The target was the peptidoglycan binding-like domain-containing protein from Sulfurovum sp. bin170.

Target sequence: MNETDFESLKLGCQGSMVLIAQKMLNSIGYQLEENGDFDIKMEQAVRDFQIDSNSLAVNGVIDSETMIAIDTAISLQKAS

Starting antibody Fv, numbered sequentially along each chain: VH: QVQLQQSGPELVRPGASVKMSCKASGYNSIFFTIHWVKQRPGQALEWIGMISLLTGDATLNQKFRGKATLNVDKSSNTAYMQLSSLTSEDSAVYYCARILSSESYWGQGTTLTVSS VL: DIQMTQSPASLSASVGETVTITCRASENIRGYLTWYQQKQGKSPQLLVYNGDDLAEGVPSRFSGSGSGTQFSLKINSLQPEDFGGYFCQHRFNSVLTFGGGTKLEVK

A model of the two together, with the target as the first chain:
Amino acid sequence: MNETDFESLKLGCQGSMVLIAQKMLNSIGYQLEENGDFDIKMEQAVRDFQIDSNSLAVNGVIDSETMIAIDTAISLQKAS
Amino acid sequence: QVQLQQSGPELVRPGASVKMSCKASGYNSIFFTIHWVKQRPGQALEWIGMISLLTGDATLNQKFRGKATLNVDKSSNTAYMQLSSLTSEDSAVYYCARILSSESYWGQGTTLTVSS
Amino acid sequence: DIQMTQSPASLSASVGETVTITCRASENIRGYLTWYQQKQGKSPQLLVYNGDDLAEGVPSRFSGSGSGTQFSLKINSLQPEDFGGYFCQHRFNSVLTFGGGTKLEVK
Repeated sequence: MNETDFESLKLGCQGSMVLIAQKMLNSIGYQLEENGDFDIKMEQAVRDFQIDSNSLAVNGVIDSETMIAIDTAISLQKAS
Repeated sequence: QVQLQQSGPELVRPGASVKMSCKASGYNSIFFTIHWVKQRPGQALEWIGMISLLTGDATLNQKFRGKATLNVDKSSNTAYMQLSSLTSEDSAVYYCARILSSESYWGQGTTLTVSS
Repeated sequence: DIQMTQSPASLSASVGETVTITCRASENIRGYLTWYQQKQGKSPQLLVYNGDDLAEGVPSRFSGSGSGTQFSLKINSLQPEDFGGYFCQHRFNSVLTFGGGTKLEVK
């Protein structure tokens, strides 16, 4: 993913990138509807993840830094 | 099942230090951030701070700077809190907790009694 | 930092009555308010999250409402097991803020 081309995903967003993010979050233990709609439950899950990372802004918005951190967490879960 | 198991009650003298523990277990517990919370008898809860079990990075309530120190042992998935320069005001139940948007998990509490 | 003002501090009521407890946030927190029940000598138990969502296993006589800065917890038709402590909580980033608590006592 090219960071300069990444558009943040946030409450109200729809589409394939939201669907991908839902699948990624579910793979590390969140329980989101995989429907491509960024709803309030998804915003809360992103906030919870950002808190657990302890290095990200906690705003419920998936920017490039948050997406990279989610991908890293997926890799760490598989290694463990 | 997510569980937080805290160390047993402590009876200590004023001026001493004490260290209490909170062992996390359950799905994805290596990613947990653990909150510490103080509750004096009959009083409201006070947030002490938070620590990441994964990174050891901690955030403290300014009120508890110099009083509380938070640490982790990654190999045992255990958070620790040390309280220093104890006074009777530190007598309380101390909880560790994992607080999420739609879930919360609390340890059973550690009772600290500071008695002359 | 955000302050949570909870009222009343204590409340006497009889079984079968309906009671309401309130929390006010010093800033707009949208719907991000949590309610807990705490029996004496026990750890807090989650009741309501996101302002109005009931936690698993919580009886439907409990309901949360509100948004922005004003939130309420309502308990319809009090049961004997409902007497005890209640408090609200907000989480902003990594920081927790708790309301002062409400003691619900049998009249």

All structures and binding outcomes described here were predicted by computation, not measured.

## Trial 1: light-chain Y32R/F92V

Light-chain Tyr32, in CDR-L1, hydrogen-bonded to target Glu43 and lay against Gln44 and Arg47, while Phe92, in CDR-L3, had no stable contact. Against the parent, here the starting design, Y32R/F92V was predicted to be deleterious. The new arginine sat beside target Arg47, Val92 made no contact, and the pose shifted. Trading a hydrogen bond for like-charge repulsion probably contributed.

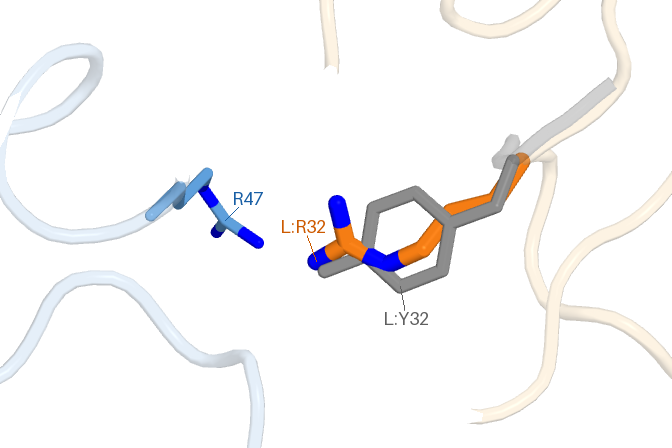
Light-chain Y32R near target Arg47, with the old binder overlaid on the new pose (old side chain gray, new orange, target residues blue). These views use one predicted model apiece and draw its polar contacts as dashes; the text follows the consensus of the predictions, so the two can differ.

## Trial 2: heavy-chain L100V, light-chain Y32L

Heavy-chain Leu100, in CDR-H3, rested on target Asp48. It became valine, and light-chain Tyr32 became leucine. The prediction for this pair was deleterious. Val100 still met Asp48, but Leu32 only grazed target Arg47 and Val58 in a shifted pose. Leucine lacks tyrosine's hydroxyl and broad ring, which may have mattered even without a charge conflict.

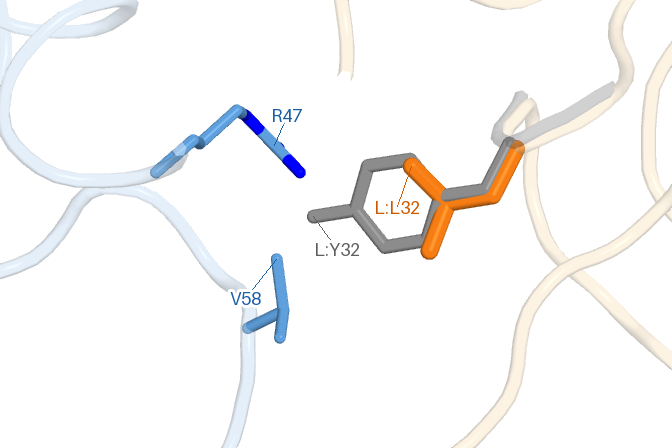
Light-chain Y32L with target Arg47 and Val58, the old binder overlaid on the new pose.

## Trial 3: heavy-chain Y27T/L100N, light-chain F92D

Heavy-chain Tyr27, in CDR-H1, touched target Gly29 and hydrogen-bonded to Gln77. It was replaced along with heavy-chain Leu100, beside target Asp48, and the noncontacting light-chain Phe92. Together the substitutions were predicted to be beneficial, and the variant became the parent.

Neither Thr27 nor Asp92 held a target contact. Asn100 stayed against Asp48, and heavy-chain Thr33 gained a backbone hydrogen bond to target Asp52. A polar amide plausibly suited the acidic surface better than leucine, though no substitution was tested alone.

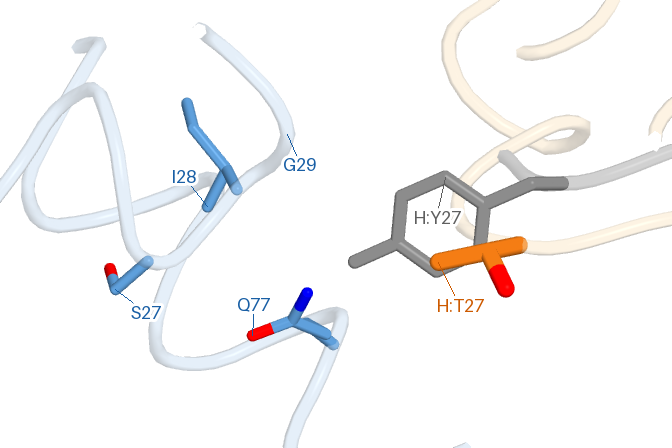
Heavy-chain Y27T with target Ser27, Ile28, Gly29 and Gln77.

## Trial 4: heavy-chain N100L, light-chain D92Q

Heavy-chain Asn100, on target Asp48, reverted to leucine, while light-chain Asp92, with no lasting contact, became glutamine. This combination was predicted to be strongly deleterious. Leu100 still touched Asp48 and Gln92 touched nothing steadily, but heavy-chain Asn28 lost a hydrogen bond to target Gln77. Covering a carboxylate with hydrocarbon may have been costly, although removing the charge at light-chain 92 could also have counted.

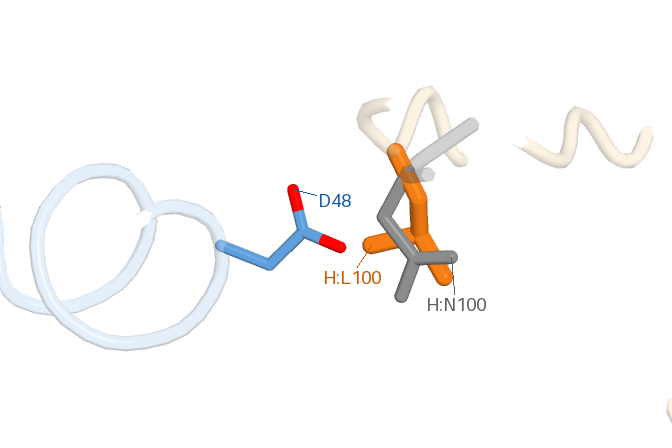
Heavy-chain N100L beside target Asp48.

## Trial 5: heavy-chain S52G/N100I

Heavy-chain Ser52, in CDR-H2, brushed target Asp52, and Asn100 lay against Asp48. With glycine and isoleucine in their places, the predicted effect was strongly deleterious. Gly52 lost contact, Ile100 remained on Asp48, and heavy-chain Asn28 let go of target Ile28 and Gln77. The result again suggested that aliphatic side chains were a poor match at position 100, though glycine may also have loosened CDR-H2.

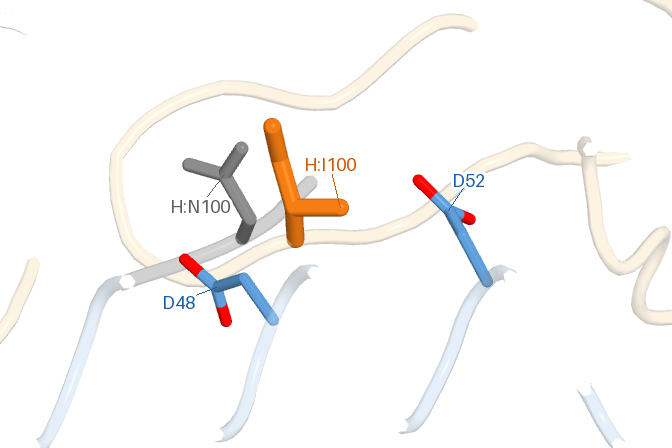
Heavy-chain N100I with target Asp48 and Asp52.

## Trial 6: heavy-chain F31R/N100H, light-chain D53Y

Heavy-chain Phe31 covered target Ala73, Leu76 and Gln77, and Asn100 met Asp48. Light-chain Asp53, in CDR-L2, formed a salt bridge with target Lys41. Replacing all three was predicted to be deleterious.

His100 gained a hydrogen bond to target Asp52, but Arg31 only skimmed the surface that phenylalanine had covered, and Tyr53 made no stable contact. Losing the salt bridge and placing a charge on a largely nonpolar patch probably outweighed anything histidine offered.

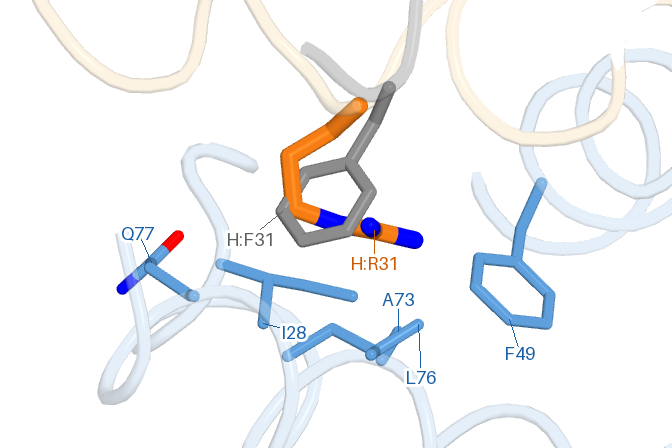
Heavy-chain F31R with target Ile28, Phe49, Ala73, Leu76 and Gln77.

## Trial 7: heavy-chain T33A, light-chain N93T

Heavy-chain Thr33 hydrogen-bonded to target Asp52 through both side chain and backbone, and light-chain Asn93 leaned on target Val58. Changing them to alanine and threonine was predicted to be neutral, so the parent was kept. Ala33 touched Asp52 without hydrogen bonds, and Thr93 grazed target Ile51. As the pose shifted, heavy-chain Ile30 and Phe32 found contacts along target Ile28 to Tyr30, perhaps offsetting the losses.

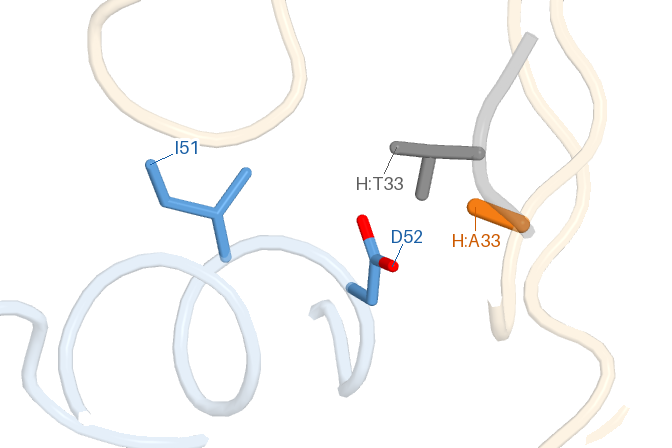
Heavy-chain T33A with target Ile51 and Asp52.

## Trial 8: heavy-chain S101G, light-chain R30Y

Heavy-chain Ser101 touched target Gln44 and hydrogen-bonded to Asp48 through its hydroxyl and backbone. Light-chain Arg30 lightly contacted target Ile40 and Glu43. A strongly deleterious effect was predicted for the double substitution. Gly101 kept only the backbone bond, Tyr30 made no stable contact, and the pose moved. The missing hydroxyl was a likely cause, possibly compounded by removing a positive charge near Glu43.

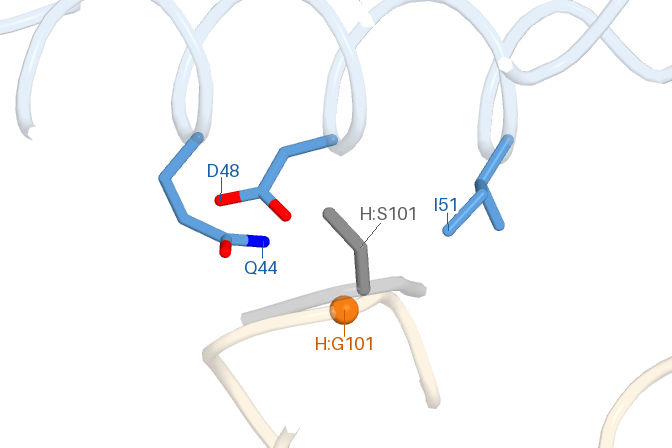
Heavy-chain S101G with target Gln44, Asp48 and Ile51, the old binder overlaid on the new pose.

## Trial 9: heavy-chain R98K, light-chain Y32F/R91E

Heavy-chain Arg98 and light-chain Arg91 formed salt bridges with target Asp52 and Asp48, respectively, while light-chain Tyr32 rested on Gln44. Substituting all three was predicted to be strongly deleterious. The complex could not be placed reliably, so no new contacts could be read. Putting glutamate where arginine had paired with Asp48 was the most obvious suspect, but the two conservative substitutions could not be cleared.

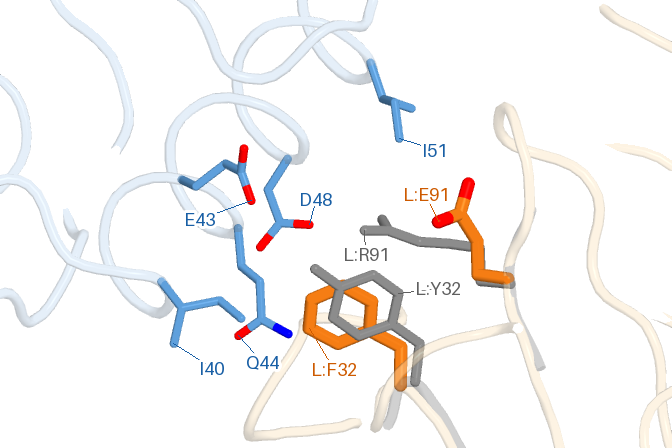
Light-chain R91E and Y32F, overlaid on the parent's pose, with target Ile40, Glu43, Gln44, Asp48 and Ile51.

## Trial 10: heavy-chain T33A/D57S

Heavy-chain Thr33, hydrogen-bonded to target Asp52, again became alanine. Asp57, which lay against target Asn54 from CDR-H2, became serine. The pair was predicted to be beneficial and was carried forward.

In a shifted pose, Ser57 hydrogen-bonded to both the side chain and backbone of Asn54. Heavy-chain Met50 also reached Asn54, and Ser52 bonded to the backbone of target Asp52. A small, uncharged hydroxyl probably let CDR-H2 settle against this loop. The neutral result with T33A in trial 7 pointed toward D57S as the main contributor, without isolating it.

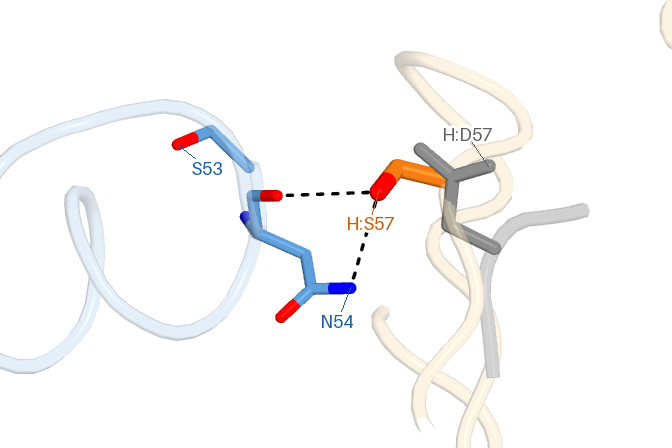
Heavy-chain D57S with target Ser53 and Asn54.

## Trial 11: heavy-chain F31L, light-chain S94K

In the new parent, heavy-chain Phe31 only grazed target Asp52, and light-chain Ser94 made slight contact with target Ile51 and Asn54. Leucine and lysine at these positions were predicted to be beneficial, and this variant became the parent.

Leu31 nestled against target Ile28 and Ala73, and heavy-chain Asn28 regained its bond to the Ile28 backbone. Lys94 lay along Asn54 and hydrogen-bonded to it. Leucine seemed to fit the nonpolar patch better in this pose, while lysine had the reach that serine lacked. Either or both could have driven the gain.

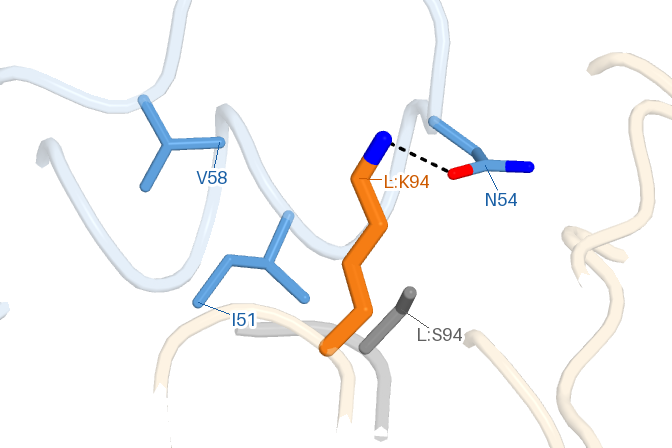
Light-chain S94K with target Ile51, Asn54 and Val58.

## Trial 12: heavy-chain N28I/S102Y

Heavy-chain Asn28 hydrogen-bonded to target Gln77 and the backbone of Ile28, whereas Ser102 had no regular partner. N28I/S102Y was predicted to be strongly deleterious. The new isoleucine merely touched target Gly29, and Tyr102 reached Gln44. These added contacts apparently could not replace the amide's hydrogen bonds, although the bulk of tyrosine may have carried its own cost.

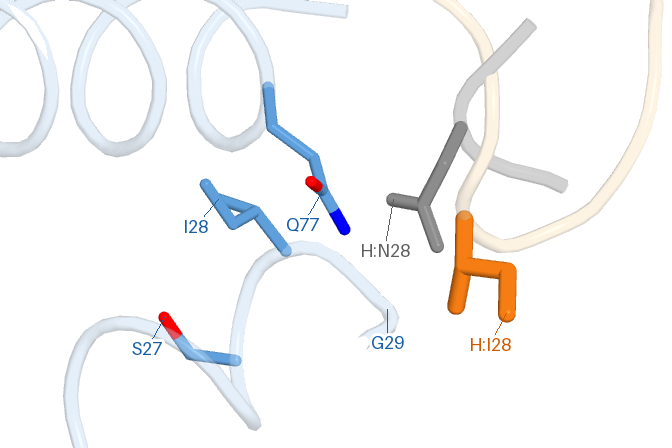
Heavy-chain N28I with target Ser27, Ile28, Gly29 and Gln77.

## Trial 13: heavy-chain N28S/T59P

Heavy-chain Asn28, linked to target Ile28 and Gln77, became serine, and Thr59, hydrogen-bonded to target Asn54, became proline. Here too the prediction was strongly deleterious. Ser28 lost contact, neighboring Ile30 and Leu31 lost their nonpolar partners, and Pro59 touched Asn54 without bonding. Serine was probably too short to stand in for asparagine, and proline both removed a hydroxyl and constrained the backbone.

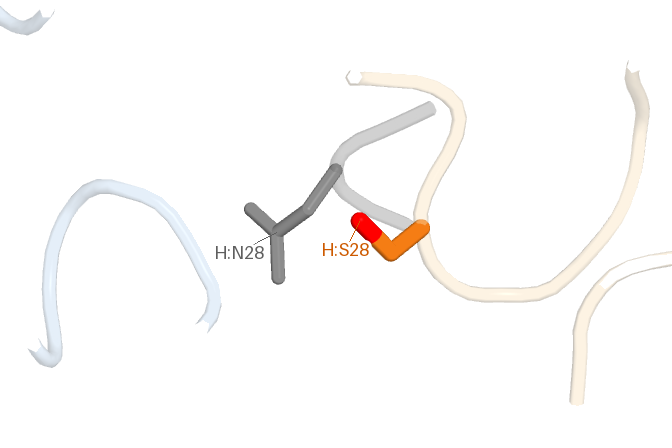
Heavy-chain N28S, with the old binder overlaid on the new pose and no target residue near enough to draw.

## Trial 14: heavy-chain S52I, light-chain N93T

Heavy-chain Ser52 bonded to the backbone of target Asp52 and touched Ser53, while light-chain Asn93 met target Val58. Their replacement was predicted to be strongly deleterious. Thr93 kept the Val58 contact, but Ile52 lay against target Asp52 and Asn54 without a hydrogen bond, and the pose shifted. Since N93T had been part of a neutral pair, the branched isoleucine in a close polar site was the likelier cause.

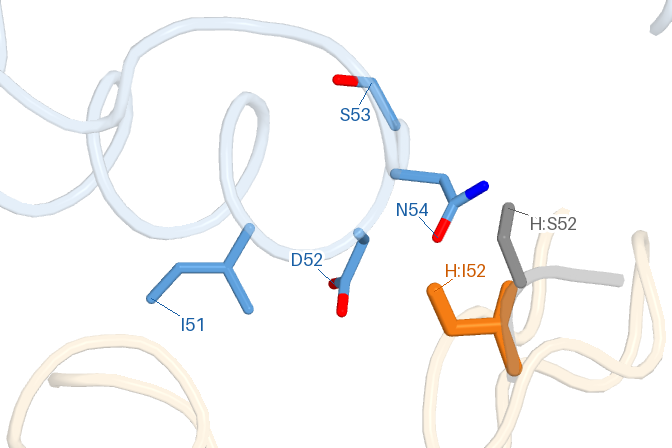
Heavy-chain S52I with target Ile51, Asp52, Ser53 and Asn54.

## Trial 15: heavy-chain S52N/S101R

Heavy-chain Ser52 and Ser101, hydrogen-bonded to the target Asp52 backbone and to Asp48 respectively, both became larger polar residues. The predicted outcome was strongly deleterious. Asn52 bonded to the target backbone at Asp52 and Ser53, and Arg101 formed a salt bridge with Asp48, so the local contacts alone did not explain it. However, the pose shifted and heavy-chain Leu31 left target Ile28 and Ala73, suggesting that the extra bulk displaced other parts of the interface.

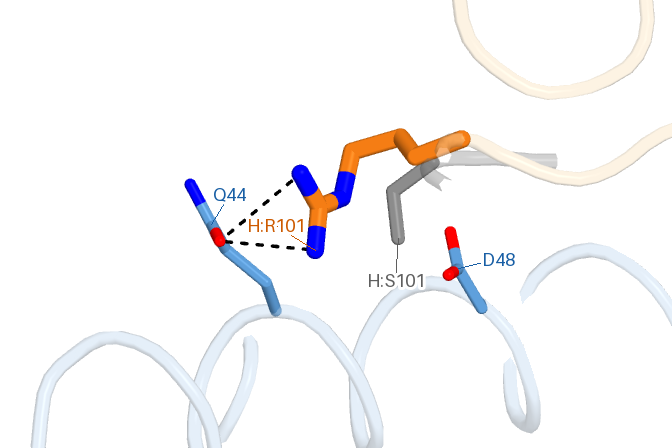
Heavy-chain S101R with target Gln44 and Asp48.

## Trial 16: heavy-chain M50T/R98V

Heavy-chain Met50 lay against target Asn54, and Arg98 paired with target Asp52. Shortening them to threonine and valine was predicted to be strongly deleterious. Thr50 still touched Asn54, but Val98 made no stable contact. Light-chain Arg91 also lost its salt bridge to target Asp48, and Lys94 its bond to Asn54. Depriving both aspartates of their arginine partners probably explained much of the decline.

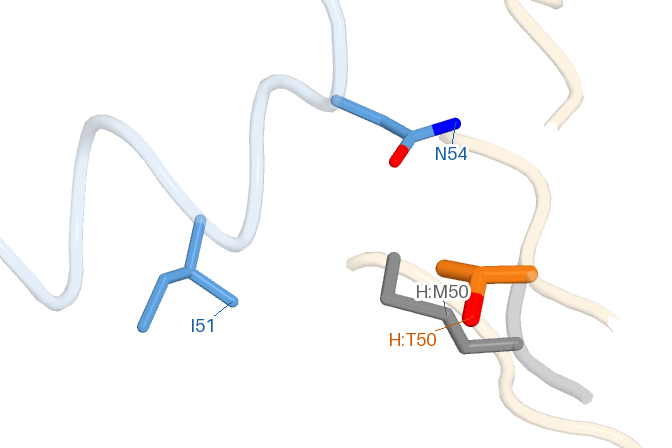
Heavy-chain M50T with target Ile51 and Asn54.

## Trial 17: heavy-chain N100K, light-chain N93S

Heavy-chain Asn100, against target Asp48, became lysine, and light-chain Asn93, against target Val58, became serine. These substitutions were predicted to be deleterious. Lys100 only brushed target Tyr30 and Asp48, forming no salt bridge, and Ser93 made faint contact with Arg47, Ile51 and Val58. Both seemed to fit more loosely than asparagine, and a positive charge near an aspartate did not guarantee a pairing.

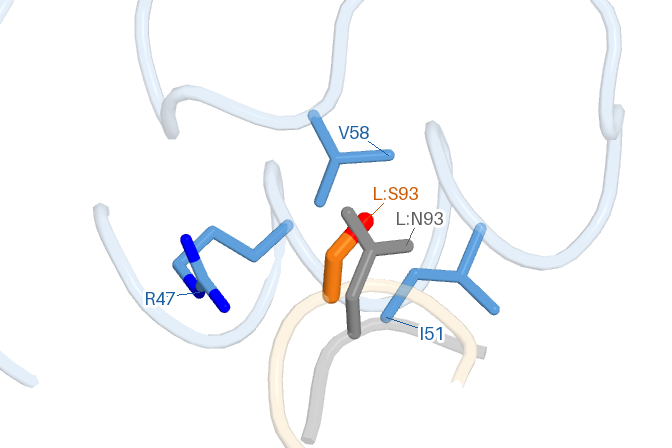
Light-chain N93S with target Arg47, Ile51 and Val58.

## Trial 18: heavy-chain L31Y/M50V, light-chain Y32R

Heavy-chain Leu31 contacted target Ile28 and Ala73, Met50 touched Asn54, and light-chain Tyr32 grazed Gln44. The triple substitution was predicted to be strongly deleterious. Tyr31 spread onto target Tyr30, Phe49 and Asp52 and bonded to the Ile28 backbone, but Val50 hardly reached Asn54, and Arg32 again approached target Arg47. Repulsion and weaker packing may have outweighed the broader contact, though tyrosine's own effect remained unknown.

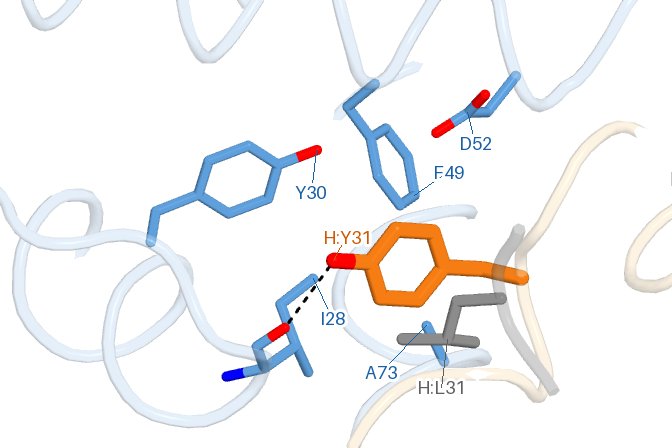
Heavy-chain L31Y with target Ile28, Tyr30, Phe49, Asp52 and Ala73.

## The final design

The best design came from trial 11 and carried heavy-chain Y27T/F31L/T33A/D57S/L100N and light-chain F92D/S94K. It was predicted to bind far better than the starting antibody, with a confidently modelled interface.

Final sequence: VH: QVQLQQSGPELVRPGASVKMSCKASGTNSILFAIHWVKQRPGQALEWIGMISLLTGSATLNQKFRGKATLNVDKSSNTAYMQLSSLTSEDSAVYYCARINSSESYWGQGTTLTVSS VL: DIQMTQSPASLSASVGETVTITCRASENIRGYLTWYQQKQGKSPQLLVYNGDDLAEGVPSRFSGSGSGTQFSLKINSLQPEDFGGYFCQHRDNKVLTFGGGTKLEVK

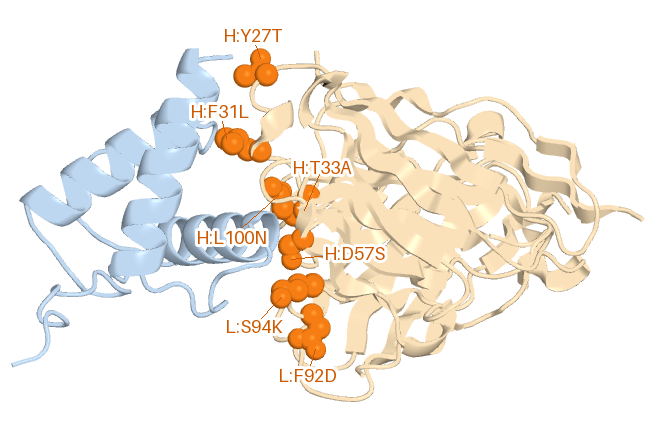
The final complex, with the target pale blue, the binder pale orange and side chains that differ from the start shown as orange spheres.

## What the predictions favored

At the target's acidic helix, the predictions favored arginines at heavy-chain 98 and light-chain 91, paired with Asp52 and Asp48 respectively. Compact polar residues, heavy-chain Asn100 and Ser101, completed the contact with Asp48, and light-chain Asn93 rested on nearby target Val58.

The target's Ser53 and Asn54 loop was best met by small hydroxyl side chains at heavy-chain 52, 55, 57 and 59, supported by the longer heavy-chain Met50 and light-chain Lys94. In CDR-H1, the predictions favored an amide at heavy-chain 28 for target Gln77 and the Ile28 backbone, with aliphatic Ile30 and Leu31 covering target Leu76, Ile28 and Ala73.

They disfavored designs that removed either arginine or heavy-chain Asn28, put an aliphatic residue at heavy-chain 100, replaced the serines at heavy-chain 52 or 101, or placed a positive charge at light-chain 32 beside target Arg47. Because substitutions were always tested in groups, these preferences remained inferences, strongest where several trials agreed.